A binder for this site had to cover exposed hydrophobic side chains on the target's helices while accommodating the acidic and basic residues around them. The target was a halobacterial protein, or a domain of one, predicted to act in signal transduction and to contain cAMP-binding and CBS domains. All structures and binding outcomes here were computed, not measured.

Target sequence: MQVAQVMSSPVVTVTLDATLREAVRSMLERRVGSVVVLDTGPISIVTRSDALWGTYQDGGSLADIAVTDVMSRDLVMTTEQTSITTALDTMKQHEVKKLPVRDGMELVGIITMTDIAEHHPEVVHEVRNRISRKGDWSD

Starting design, an 85-residue minibinder: GVKLEVDVEFDDDDDDIVIYIKDEDDGEILAEAMVAFDPDKGKYVLKVIIRNSKHAEKVKEAARIVAEELKKVGLIDDEEIEIYE

Computed backbone of the complex, before any changes:
Amino acid sequence: MQVAQVMSSPVVTVTLDATLREAVRSMLERRVGSVVVLDTGPISIVTRSDALWGTYQDGGSLADIAVTDVMSRDLVMTTEQTSITTALDTMKQHEVKKLPVRDGMELVGIITMTDIAEHHPEVVHEVRNRISRKGDWSD
Amino acid sequence: GVKLEVDVEFDDDDDDIVIYIKDEDDGEILAEAMVAFDPDKGKYVLKVIIRNSKHAEKVKEAARIVAEELKKVGLIDDEEIEIYE
């Protein structure tokens, strides 16, 4: 199964000159946990956790914090043709839960660890089966 | 004994995978488990918070079943669960 079959579109973005307030506004309005930062192409991702840490460390207003002050400069991405197994391994290796998806220079989607988990319904099914087969659990 | 029920919640905002292990008869949450990175081990693991110690050993056994199934699909790296009581 490939990233293209699992990924979400469209991707919520902000420009490089955005404030953290604008990024958080986009997250709240679009009901997403992150935004991708664009400078010609995607250069970083800012998460809800990044916003919390950035505000805590700065001590100031969201409007006074630039996304460039909180964003990581080492964006990890994947492609539509990448397997979801490889994408998951990439997420774990880089300690990220989301990967923007690129087609050349274009941002075409985002894939998340929860997206991959949702494409494994047998996990929940087998857990429930194994627990049910034990019946009334003795202590 | 106890009858256990498992519910899985996907939090799309934070991309969290949360598992609730419940008493089937009254719906009481006995444990909450989460897929998380353990920086000391350098691995993704299942972290388990025991909310009610009454059936703790059977709840831990159920959590190990969850971890085994998550590892089969690569969502965690280690079947060894991390318990917080």

Each variant made one replacement in the running best, initially the starting design.

## Variant 1: L4I

L4I, in the binder's first strand, was predicted to leave binding as it was. Leu4 had rested against the target's Trp137, whereas isoleucine met target Ile131, which lost its contact with binder Ala62. The hydrophobic contacts seemed to be redistributed without net gain, and leucine stayed.

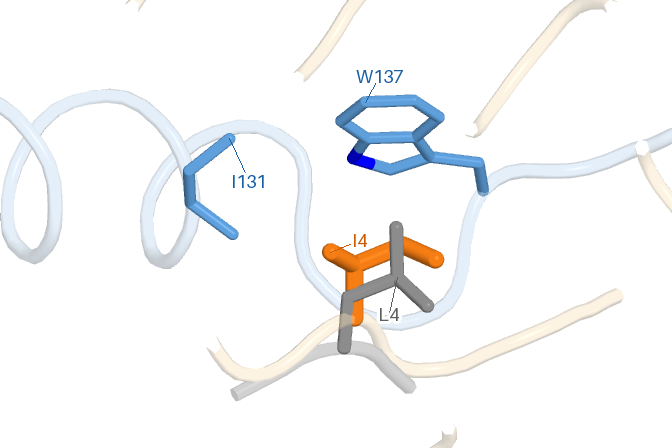
L4I beside target Ile131 and Trp137, with the old side chain gray, the new one orange and target residues blue. These views use one predicted model apiece and draw its polar contacts as dashes; some don't hold up in repeat predictions, and the text doesn't count them.

## Variant 2: G1S

For G1S, the computed result was parity with the running best. Gly1 had only grazed the target's Asp136, Trp137 and Ser138, and serine stayed similarly peripheral. Binder Lys58 gained a hydrogen bond to the Trp137 backbone, but the replacement was not kept.

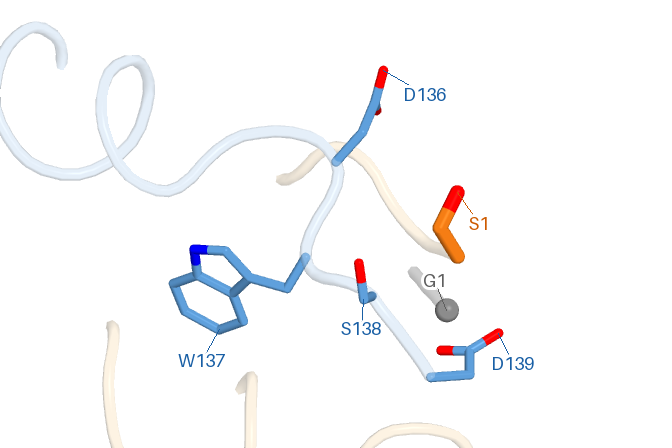
G1S with target Asp136, Trp137, Ser138 and Asp139.

## Variant 3: F10H

In the models, F10H appeared to compromise binding. Phe10, in the first strand, had covered the target's Thr114, Ala117 and Glu118. Histidine hydrogen-bonded to Glu118 but lost Ala117, while binder Ile17 reached target Met113. The smaller, more polar ring probably gave up more in nonpolar burial than the new interactions repaid, so Phe10 remained.

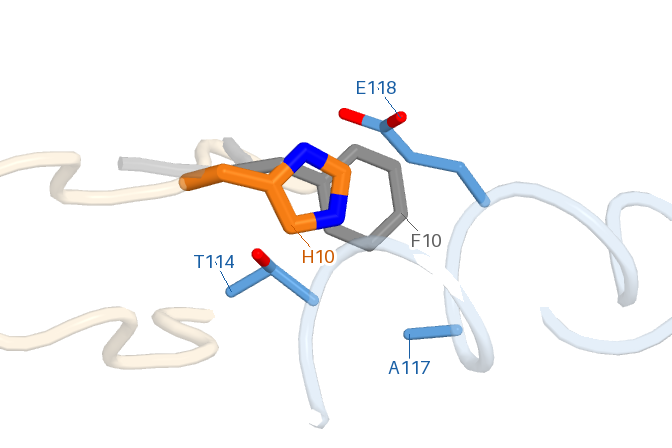
F10H with target Thr114, Ala117 and Glu118.

## Variant 4: F37W

The predicted call on F37W was reduced binding. Phenylalanine and tryptophan both lay against the target's Glu95 from the binder's third strand, so the contacts did not explain the loss. The larger ring found no additional partner and was dropped.

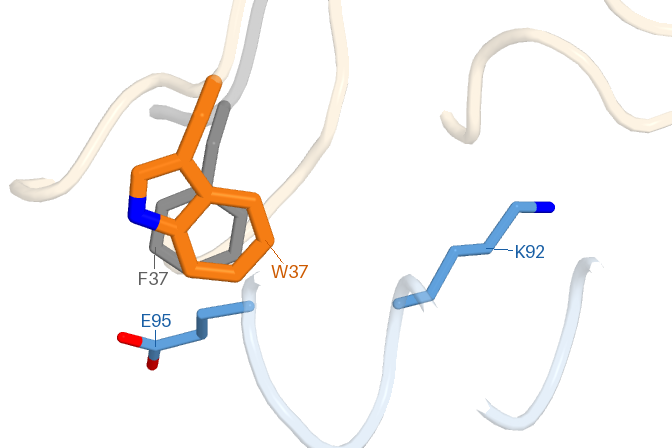
F37W with target Lys92 and Glu95.

## Variant 5: V2I

V2I, compared with the running best, was predicted to preserve affinity. Val2, near the binder's N-terminus, had hydrogen-bonded through its backbone to the target's Asp136 and Trp137. Isoleucine kept only the Trp137 bond, at no evident cost, and was not adopted.

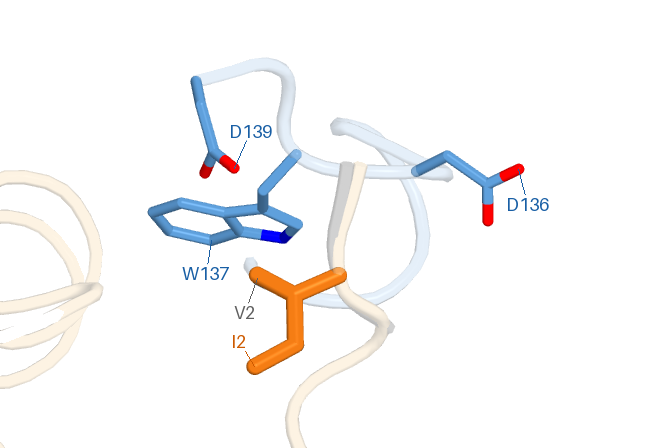
V2I with target Asp136, Trp137 and Asp139.

## Variant 6: G74V

The predicted verdict on G74V was far worse. Gly74, in the loop after the binder's helix, had made a backbone hydrogen bond to the target's Lys92. Valine lost this and touched target Leu88, which binder Leu75 no longer reached. Binder Val66 and Leu70 also lost target Val127 and Val123, respectively, although binder Ile65 gained Ile131.

Glycine permits backbone angles that valine disfavors, so the replacement may have distorted the turn and unseated the helix. Gly74 was retained.

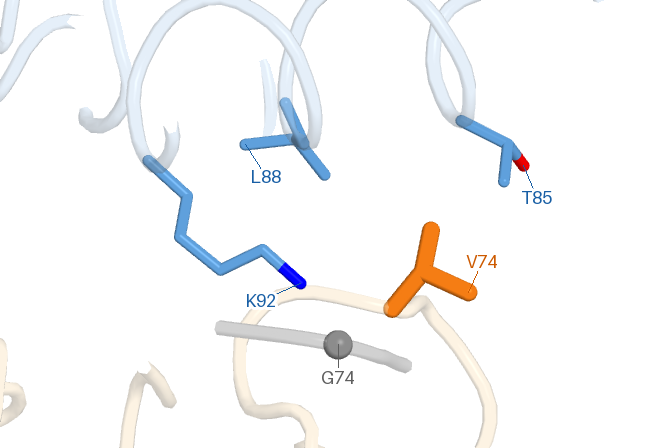
G74V with target Thr85, Leu88 and Lys92.

## Variant 7: K3L

K3L, in the N-terminal loop, left modelled binding about level. Lys3 had only brushed the target's Asp136, forming no salt bridge. Leucine made fuller contact, but an aspartate offers little hydrophobic surface, which may explain the lack of benefit. Lysine stayed.

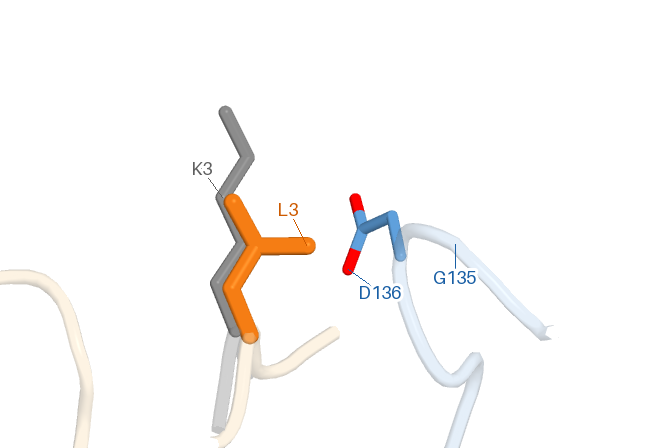
K3L with target Gly135 and Asp136.

## Variant 8: K58E

The computed result for K58E was a tie with the running best. Lys58, in the binder's helix, had lain along the target's Trp137, Ser138 and Asp139 and hydrogen-bonded to the Ser138 backbone. Glutamate kept only the Trp137 contact, and binder Asp12 came near the like-charged target Asp115. Lysine's contacts with the very end of the target seemed dispensable, but the running best did not change.

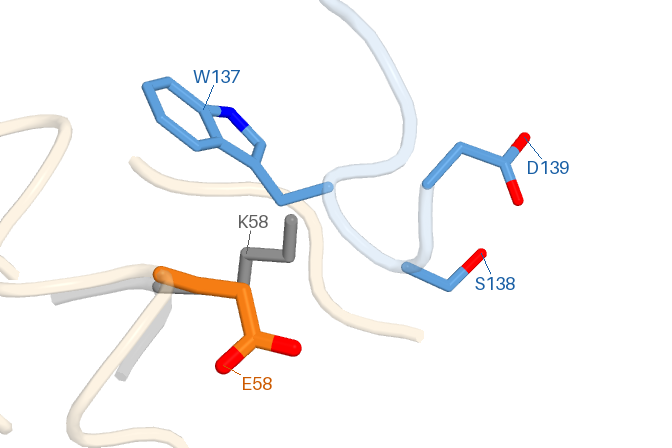
K58E with target Trp137, Ser138 and Asp139.

## Variant 9: V8F

In the calculations, V8F appeared to boost binding. From the first strand, Val8 had reached only the target's Val124, while phenylalanine spread across Val123, Val124 and Val127. The ring probably buried more of this hydrophobic helix face, and the gain came despite binder Asp12 approaching target Asp115. This variant became the running best.

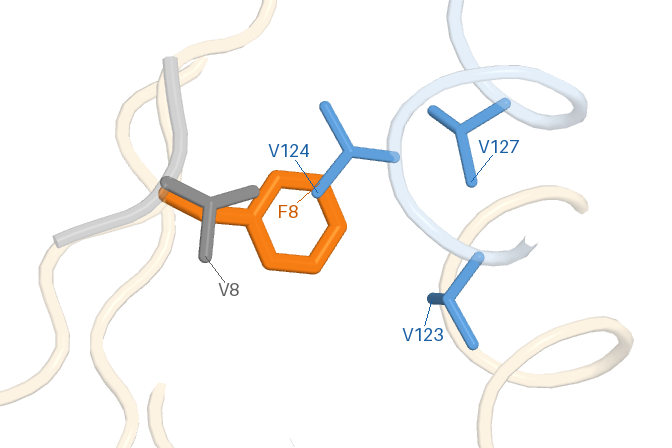
V8F with target Val123, Val124 and Val127.

## Variant 10: L4I

With Phe8 in place, the predicted call on L4I was no effect on binding. Leu4 now only skimmed the target's Ile131. Isoleucine engaged both Ile131 and Trp137, but binder Val6 lost its backbone hydrogen bond to target Arg128. These changes may have offset each other, and Leu4 stayed.

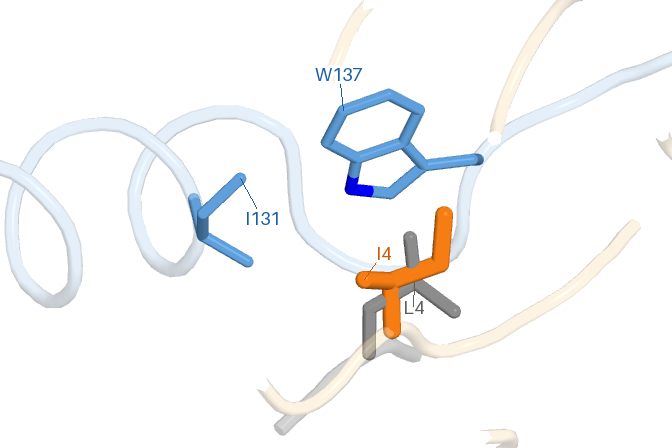
L4I in the Phe8 design, with target Ile131 and Trp137.

## Variant 11: L4V

L4V was expected to preserve the affinity of the running best. Like leucine, the shorter valine made only glancing contact with the target's Ile131, so there was probably little to lose. It was not carried forward.

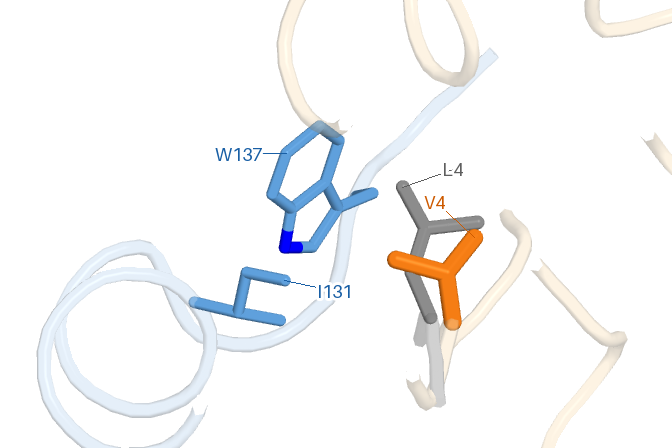
L4V with target Ile131 and Trp137.

## Variant 12: K3H

In a word, the prediction for K3H was neutral. Histidine sat more closely against the target's Asp136 than lysine had, but formed no hydrogen bond or salt bridge. As with leucine, proximity alone seemed worth little, and Lys3 remained.

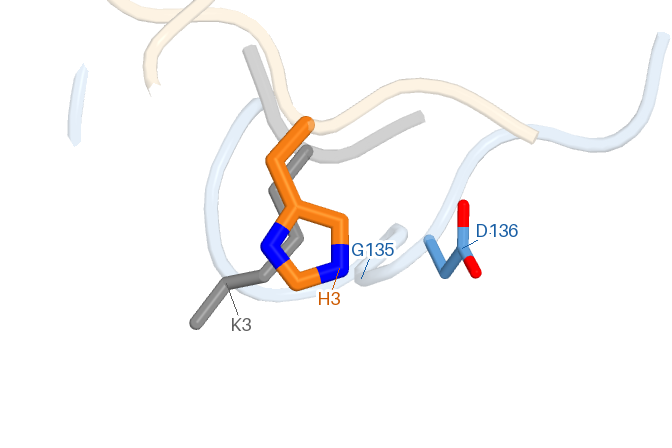
K3H with target Gly135 and Asp136.

## Variant 13: L4M

L4M, another first-strand replacement, was predicted to leave binding unchanged. Flexible methionine reached the target's Trp137 in place of leucine's faint contact with Ile131. The position seemed indifferent among the hydrophobic side chains tried, and leucine was kept.

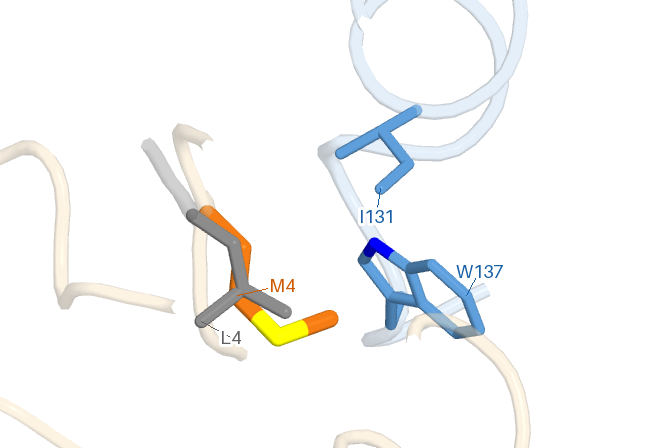
L4M with target Ile131 and Trp137.

## Variant 14: V2I

For V2I in the Phe8 design, the modelled result was parity with the running best. Here Val2 had merely skirted the target's Gly135 and Asp136, and isoleucine restored the backbone hydrogen bond to Trp137. That bond came and went between models, suggesting a loosely held edge of the interface. Val2 stayed.

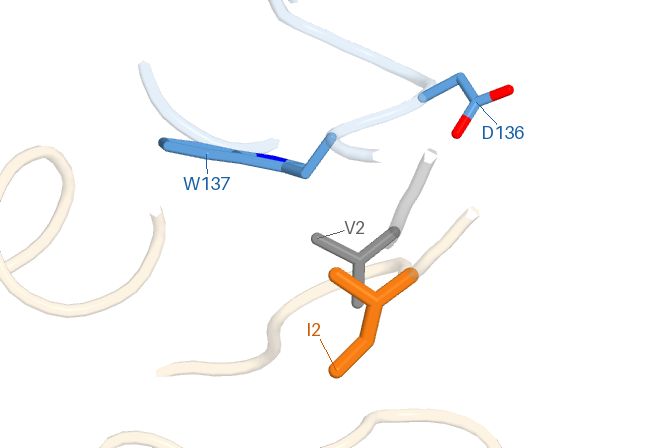
V2I in the Phe8 design, with target Asp136 and Trp137.

## Variant 15: V66F

By computation, V66F appeared to weaken binding. Val66, in the binder's helix, had met the target's Val127, and phenylalanine reached Val123 as well. However, binder Phe8 lost Val127 and binder Asp15 lost its hydrogen bond to target Thr112, while binder Ile17 gained target Met113. The added ring probably competed with Phe8 for the same patch and shifted the interface. Val66 was retained.

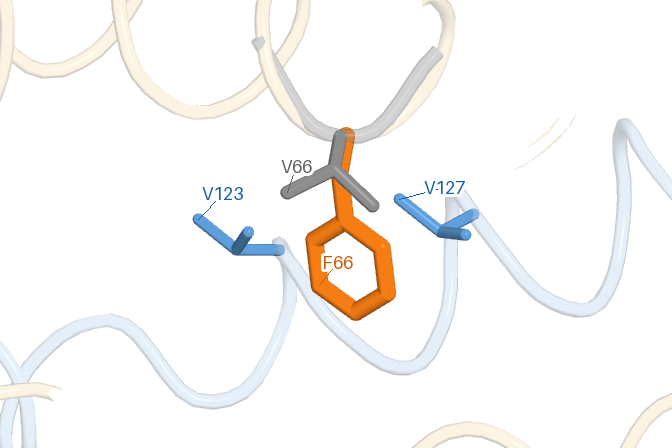
V66F with target Val123 and Val127.

## Variant 16: K3V

The predicted call on K3V was no change in binding. Valine lay against the target's Asp136, which lysine had scarcely reached, and binder Lys58 gained contact with target Asp139. Both changes involved the target's terminal loop, which again seemed to offer little. The replacement was set aside.

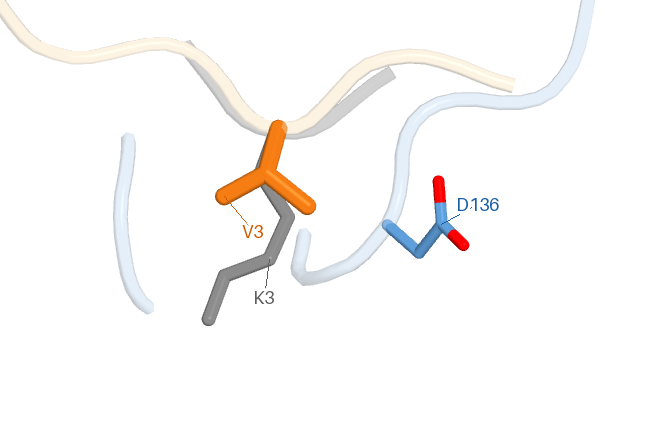
K3V with target Asp136.

## Variant 17: I65V

I65V, compared with the running best, was predicted to maintain affinity. From the binder's helix, Ile65 had leaned on the target's Arg130 and Lys134. The shorter valine kept Arg130 and exchanged Lys134 for Ile131, apparently an even trade, so Ile65 stayed.

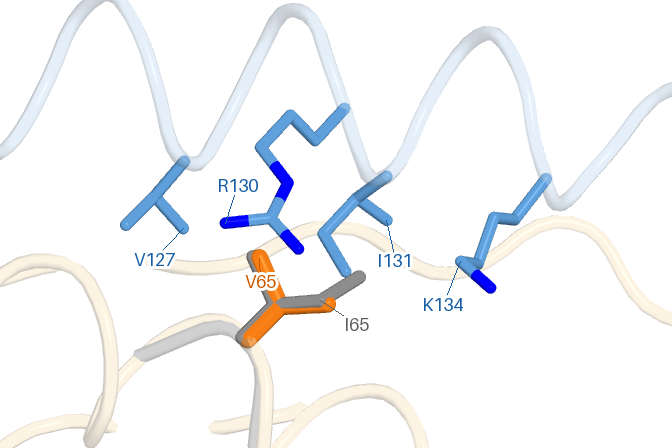
I65V with target Val127, Arg130, Ile131 and Lys134.

## Variant 18: D12Q

The predicted verdict on D12Q was neutral. Asp12, in the loop after the first strand, had sat near the target's acidic Asp115 and Glu118. Glutamine removed that like-charge pairing and hydrogen-bonded to Glu118. The contacts did not explain why this brought no gain, though solvent can blunt such interactions. Asp12 remained.

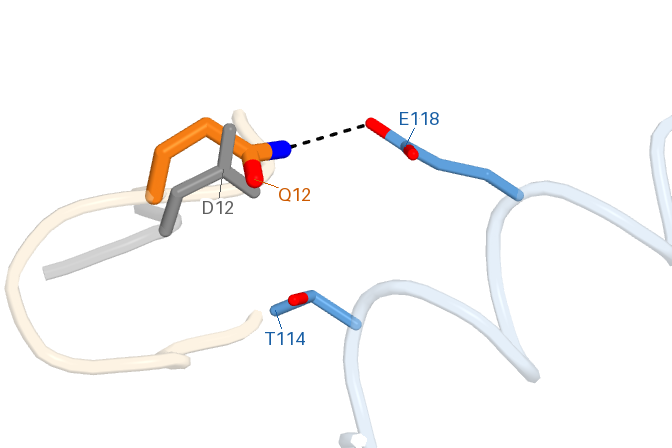
D12Q with target Thr114 and Glu118.

## Variant 19: Y44W

Y44W, in the binder's fourth strand, was predicted to strengthen binding. Tyr44 had nestled against the target's Lys92 and Met113. Tryptophan kept both, extended to Glu95 and Lys97, and hydrogen-bonded to the Lys92 backbone. Binder Asp77 lost its close packing with Lys92 but kept the salt bridge. The indole probably suited this site by combining a broad nonpolar face with an NH donor. This variant became the running best.

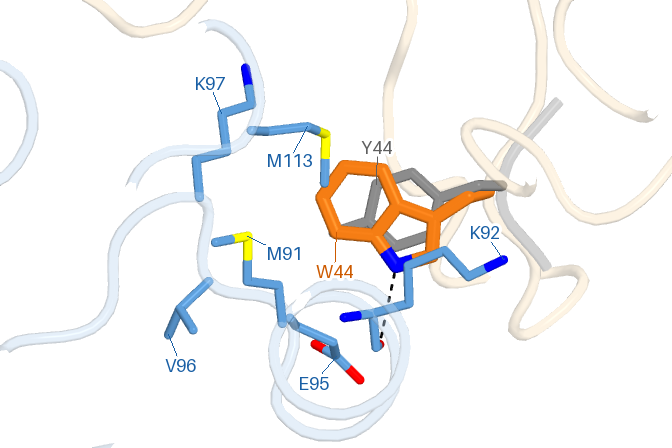
Y44W with target Met91, Lys92, Glu95, Val96, Lys97 and Met113.

## The resulting design

The best design overall carried V8F and Y44W. It was predicted to bind better than the starting design, and its interface was modelled with confidence.

Final sequence: GVKLEVDFEFDDDDDDIVIYIKDEDDGEILAEAMVAFDPDKGKWVLKVIIRNSKHAEKVKEAARIVAEELKKVGLIDDEEIEIYE

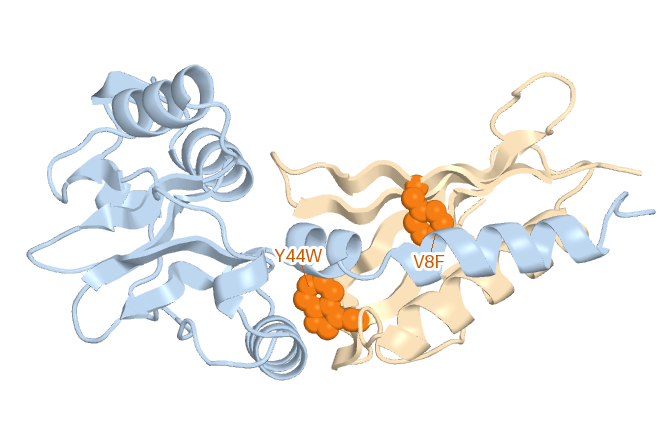
The final complex, with the target pale blue, the binder pale orange and side chains that differ from the start as orange spheres.

## What the target asked of a binder

The predictions favored aromatic side chains where they could cover additional surface without displacing other contacts. Binder Phe8 spanned the target's Val123, Val124 and Val127, and Trp44 joined broad contact around target Lys92 and Met113 to a backbone hydrogen bond. They also favored keeping phenylalanine at binder position 10, over target Ala117, and at position 37, against target Glu95. Compact Val66 suited the space beside Phe8, and Gly74 suited the turn near target Lys92.

Salt bridges surrounded these contacts. Binder Asp13 through Asp16 paired with the target's Arg48, Lys97 and Lys98, while binder Glu61, Glu68 and Glu69 met target Lys134 and Arg130, and binder Asp77 met target Lys92. These binder residues were never replaced, so their individual worth remained unknown.

Binder positions 1 to 4, 12, 58 and 65 tolerated the replacements tried, without predicted gain. The predictions argued against a more polar ring at position 10, extra bulk at 37 or 66, and above all a branched side chain in place of Gly74.